# Side-chain edits in a minibinder for salicylate O-methyltransferase

Target, salicylate O-methyltransferase from Petrosaviidae (possibly one domain): MGEKPLSAKVEQIVHMVGGTGETSYAKNSIVQAKVILKAKPIVEEAIREVYRTLFPMKFVAADLGCSSGPNTFLVISEIISVIHDLSRRLDISHESEIQIFLNDLPGNDFNNIFRSLMDYKKQIKEDKGENVVPFYVAGSPGSFYTRLFPSKSVHFFHSSYSQMWLSQVS

Starting 74-residue binder: MPDRIAHVLFYPAAGSEDEVNVTAIFDRGGEVPVYRRTLPLDAAEELLRLHPLPQQADDEEAQAIVERFERLIR

The binder's first strand pairs with the target strand around Phe157 and Ser159. Its sheet covers a target helix bearing Val35, Ala39 and Ile42, and its own helix reaches target Phe144 and Tyr145. All structures and binding outcomes here are computed, not measured.

Each candidate is compared with the parent sequence, meaning the best design so far. Edited positions belong to the binder, and their contact partners to the target.

## The sheet and the helix beside it

The first candidate combines P12I and I25V. Loop residue Pro12 rests on target His155, and Ile25, in the second strand, covers Ala39 and Ile42. Following these edits, the complex is predicted to be much less stable, and the parent stays. No reliable pose emerges, so lost loop rigidity and reduced hydrophobic cover are only possible explanations.

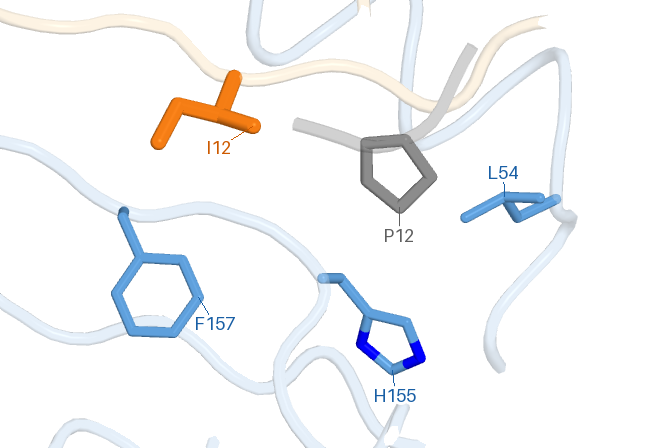
P12I laid onto the parent's pose near target Leu54, His155 and Phe157, with the old side chain gray, the new one orange and target residues blue. Dashes in these pictures mark polar contacts in a single prediction; the text goes by what most predictions agree on, which may be fewer bonds.

Next come H7R and P52F. First-strand His7 touches target Ala39 and hydrogen-bonds to His158, while Pro52, in the helix, lies against Tyr161. The pair renders the modelled binder stickier toward the target, and this becomes the parent sequence. In a shifted pose, Arg7 keeps the His158 bond, adds a salt bridge to Glu78 and a bond to the Ile36 backbone, and lies along Ile36 and Val43. Phe52 settles against Leu64, Gly65, Phe144 and Ser162, and binder His51 gains hydrogen bonds to target Ser162. Charge pairing and aromatic burial could both contribute.

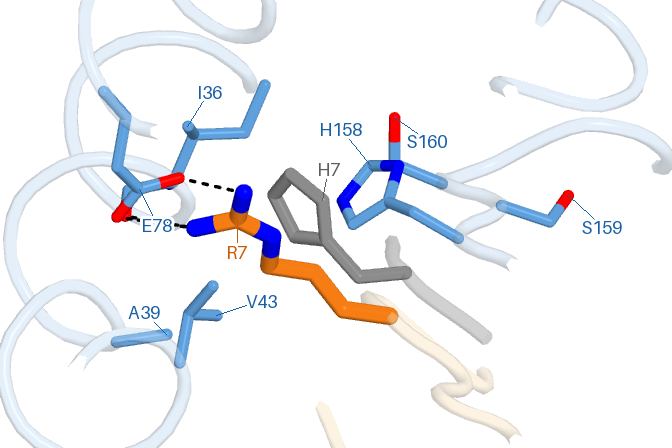
H7R among target Ile36, Val43, Glu78 and His158.

## The paired strands and their surroundings

A6K and V8R alter residues whose backbones pair with target Tyr161 and Ser159, respectively; Ala6 also touches Tyr161. In their presence, predicted binding appears diminished, and neither is kept. The pairing survives and Arg8 adds contacts with Ser159 and Tyr161, but the pose moves. Long, charged side chains may fit poorly along this seam.

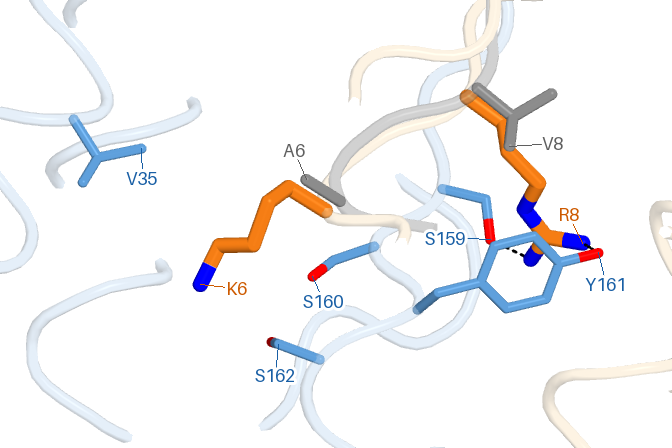
A6K and V8R near target Val35, Ser159 and Tyr161.

F10W enlarges a ring lying on target Phe157, where the backbones also pair, and Q55V changes a helix residue with no steady partner. The bottom line is far poorer predicted binding, so the parent stands. The model finds no dependable pose. Tryptophan may crowd the strand pair, though valine could also disturb the helix.

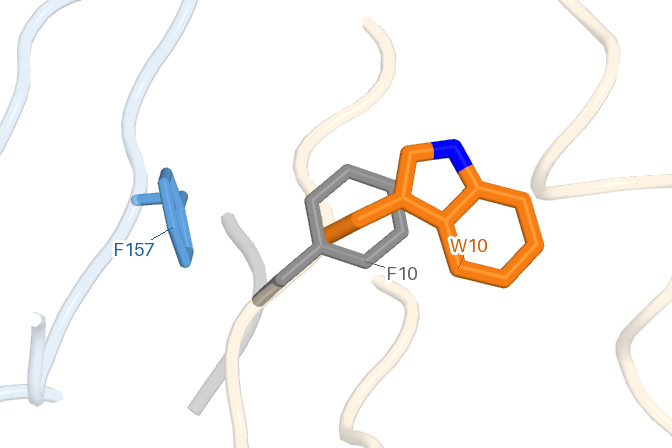
F10W laid onto the parent's pose beside target Phe157.

A13S and R49L replace a loop alanine grazing target Thr53 and a helix arginine grazing Tyr145. Following them, the modelled complex is about equally stable, and the parent is retained. Ser13 stays peripheral, while Leu49 makes fuller contact with Tyr145, apparently to little net benefit.

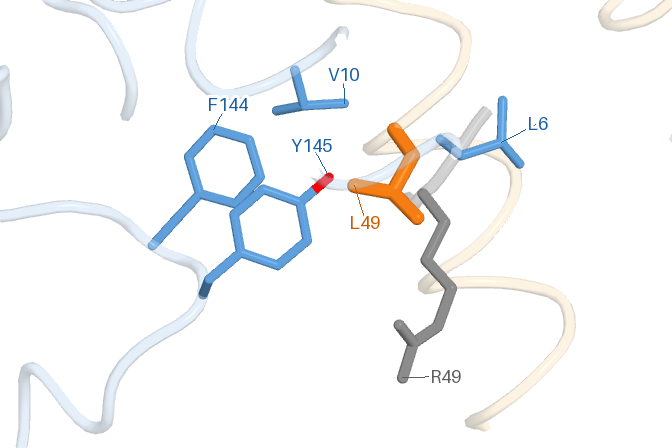
R49L near target Phe144 and Tyr145.

A6Q and V8Q revisit the residues paired with target Tyr161 and Ser159. They leave the binder less sticky in the prediction and are dropped. Both backbone bonds persist and Gln6 reaches Val35, but the pose again shifts. Since glutamine is neutral, charge alone is unlikely to explain both results here. Loss of Val8, a branched residue well suited to strands, is a plausible shared cause.

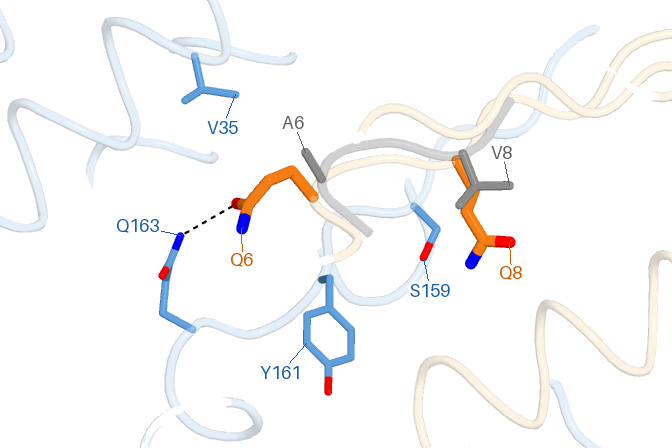
A6Q and V8Q near target Val35, Ser159 and Tyr161.

R7H replaces the arginine that reaches target Ile36, Val43, Glu78 and His158, and P54A changes a helix residue without a steady contact. With both present, predicted binding appears essentially unaffected, so the parent keeps Arg7. His7 bonds to His158 and touches Ser160, with no salt bridge. This suggests that Phe52 supplies much of the earlier gain, although P54A and a shifted pose cloud the comparison.

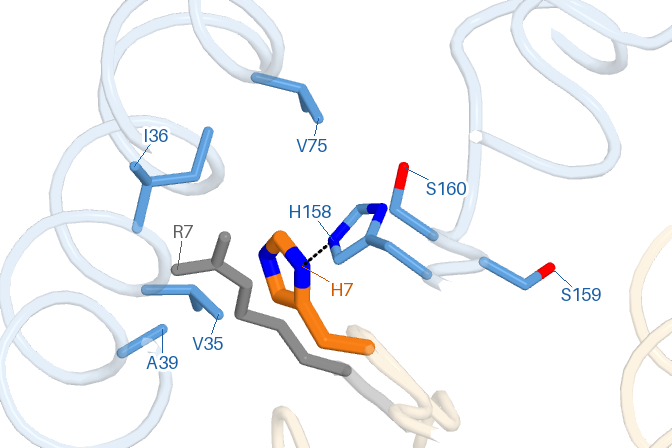
R7H near target Ile36, His158 and Ser160.

## Contacts along the target's helix

L9V shortens a strand residue nestled against target Val43, Phe156 and His158. L50V changes a helix residue whose backbone bonds to Gln163. On balance, predicted binding is about the same, and the parent remains. Val9 loses Val43 but keeps both rings, and Val50 has no steady partner. A smaller hydrophobe seems adequate at position 9, and the Gln163 bond looks dispensable.

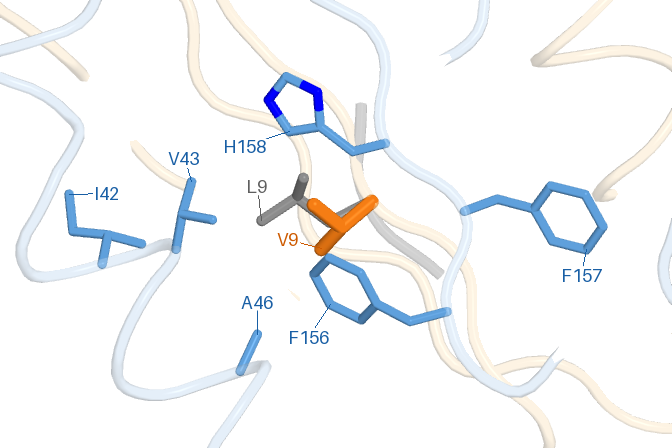
L9V near target Val43, Phe156 and His158.

Y11H and A14H follow. Tyr11 ends the first strand against target Ala46, Glu49, Val50 and Phe156, while loop residue Ala14 only brushes Thr53. After these edits, the computed complex is about as stable as before, and neither is adopted. His11 gives up Phe156 but hydrogen-bonds to Glu49, and His14 leans on Thr53. The gains may offset the loss.

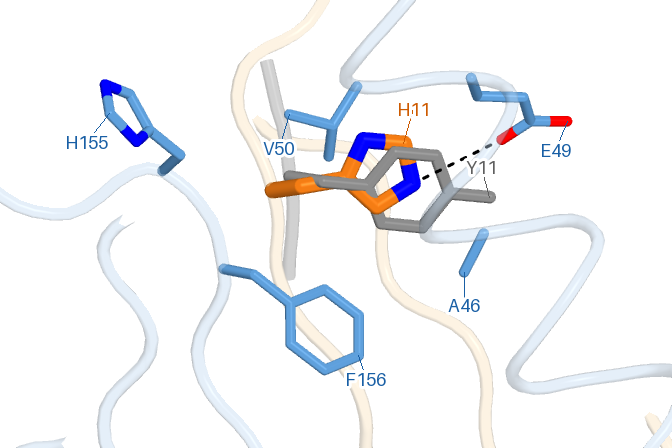
Y11H near target Ala46, Glu49, Val50 and Phe156.

Y11Q removes that same tyrosine ring, while I25V trims the cover over target Ala39 and Ile42. Together they make the modelled binder far less sticky, and the parent is unchanged. Gln11 retains only Ala46 and Val50, and Val25 no longer reaches Ile42. Thinner packing along this helix is the likely cost. Both candidates carrying I25V fall sharply, which implicates it without isolating it.

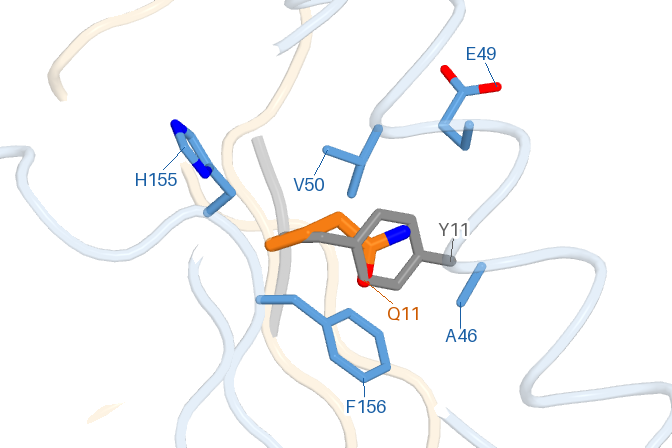
Y11Q near target Ala46, Glu49, Val50 and Phe156.

## The margins and center of the site

G30S and L50F alter a loop glycine and a helix leucine whose backbones bond to target Lys38 and Gln163, respectively. In their presence, computed binding appears diminished, and both are discarded. Both bonds vanish, leaving Ser30 just brushing Lys38 and Phe50 just brushing Tyr161. Because the L50V candidate loses the Gln163 bond without evident cost, phenylalanine's bulk or the loss of glycine's flexibility is a likelier cause.

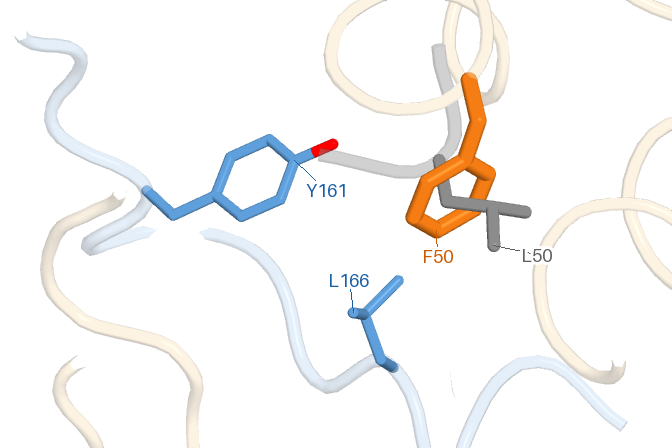
L50F near target Tyr161 and Leu166.

R7N and L9K replace the arginine paired with target Glu78 and the leucine against Val43, Phe156 and His158. The net result is much poorer predicted binding, so the parent stays. Asn7 bonds to His158 and the Ser159 backbone but loses the salt bridge. Lys9 keeps leucine's partners and adds Ile42, yet probably pays for placing a charge in a largely nonpolar pocket.

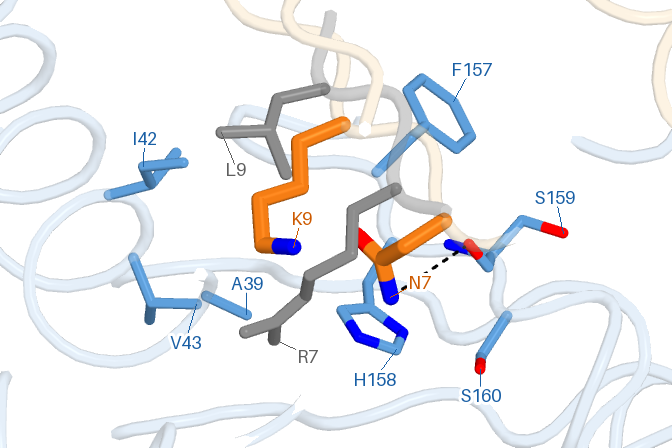
R7N and L9K near target Ile42, Val43, His158 and Ser159.

A6N changes the alanine that touches and pairs with target Tyr161, and D58G changes a loop residue with no steady contact. Following these edits, the complex is predicted to be more stable, and both enter the parent sequence. Asn6 keeps the backbone bond and reaches Val35, while binder Arg4 and Gln55 now rest on target Tyr161. These contacts may help, as may a freer loop at Gly58, but neither edit can be credited alone. Binder His51 loses its bonds to target Ser162, so these are probably not the reason other candidates that lose them decline.

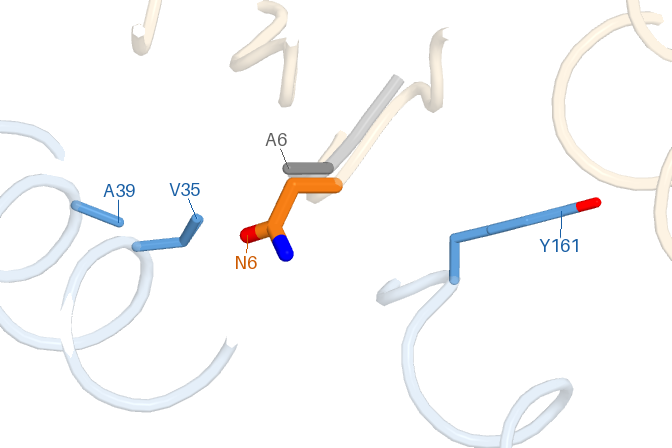
A6N near target Val35, Ala39 and Tyr161.

N21R and L48M change a second-strand residue skimming target Glu49 and a helix residue against Leu64 and Phe144. They render the modelled binder scarcely more or less sticky and are not carried forward. Arg21 forms a salt bridge with Glu49, and Met48 trades Phe144 for Leu148. A salt bridge at the rim may add little, since water competes for both charges.

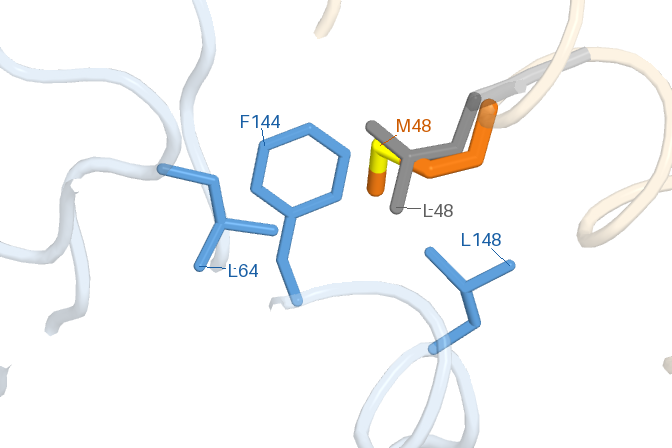
L48M near target Leu64, Phe144 and Leu148.

R7Q replaces the arginine contacting target Val43, Glu78 and His158, and V32I enlarges a loop residue against Val35 and Lys38. With these edits, predicted binding appears diminished, and the parent is kept. Gln7 bonds to His158 and touches Ser160 but loses Val43 and Glu78. Ile32 keeps its partners, though binder Gly30 loses its bond to target Lys38. The missing salt bridge is an incomplete explanation, since histidine does without it; a ring may fill this site better than an amide.

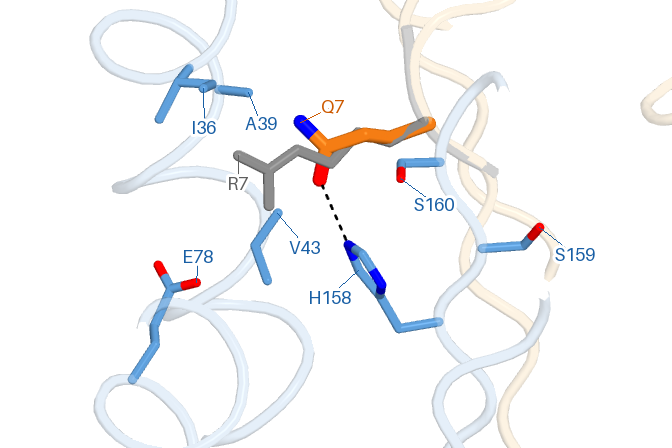
R7Q near target Val43, Glu78, His158 and Ser160.

## The assembled interface

The best design carries A6N, H7R, P52F and D58G. It has a confidently modelled interface and is predicted to bind far better than the starting binder.

Its sequence: MPDRINRVLFYPAAGSEDEVNVTAIFDRGGEVPVYRRTLPLDAAEELLRLHFLPQQAGDEEAQAIVERFERLIR

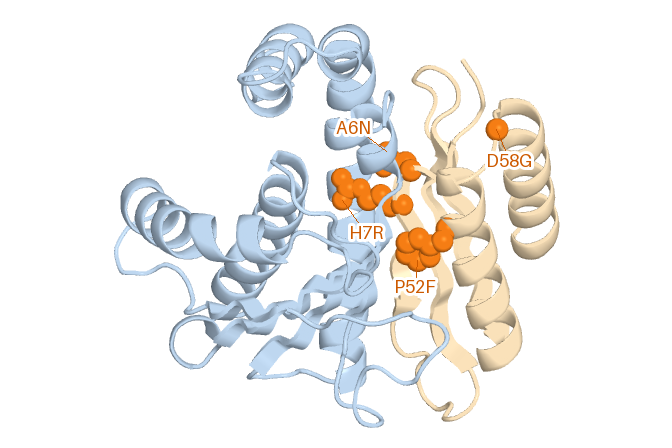
The final complex, with the target pale blue, the binder pale orange and side chains that differ from the start as orange spheres.

The predictions favor a binder whose positions 6, 8 and 10 pair through their backbones with target Tyr161, Ser159 and Phe157, carrying a compact residue such as asparagine, then valine and phenylalanine. Position 7 suits arginine reaching target Glu78 and His158, with histidine tolerated. The target's helix is best met by leucine or valine at 9, a ring at 11 and isoleucine at 25, while Phe52 occupies the patch around target Leu64 and Phe144.

Although every edit is tested in a pair, the predictions argue against long polar residues at 6 and 8 together, amides at 7, lysine at 9, tryptophan at 10 and valine at 25. They also favor keeping binder Pro12 and Gly30 and avoiding a bulky ring at 50. Extra rim contacts at 14, 21 and 49 bring no clear predicted gain.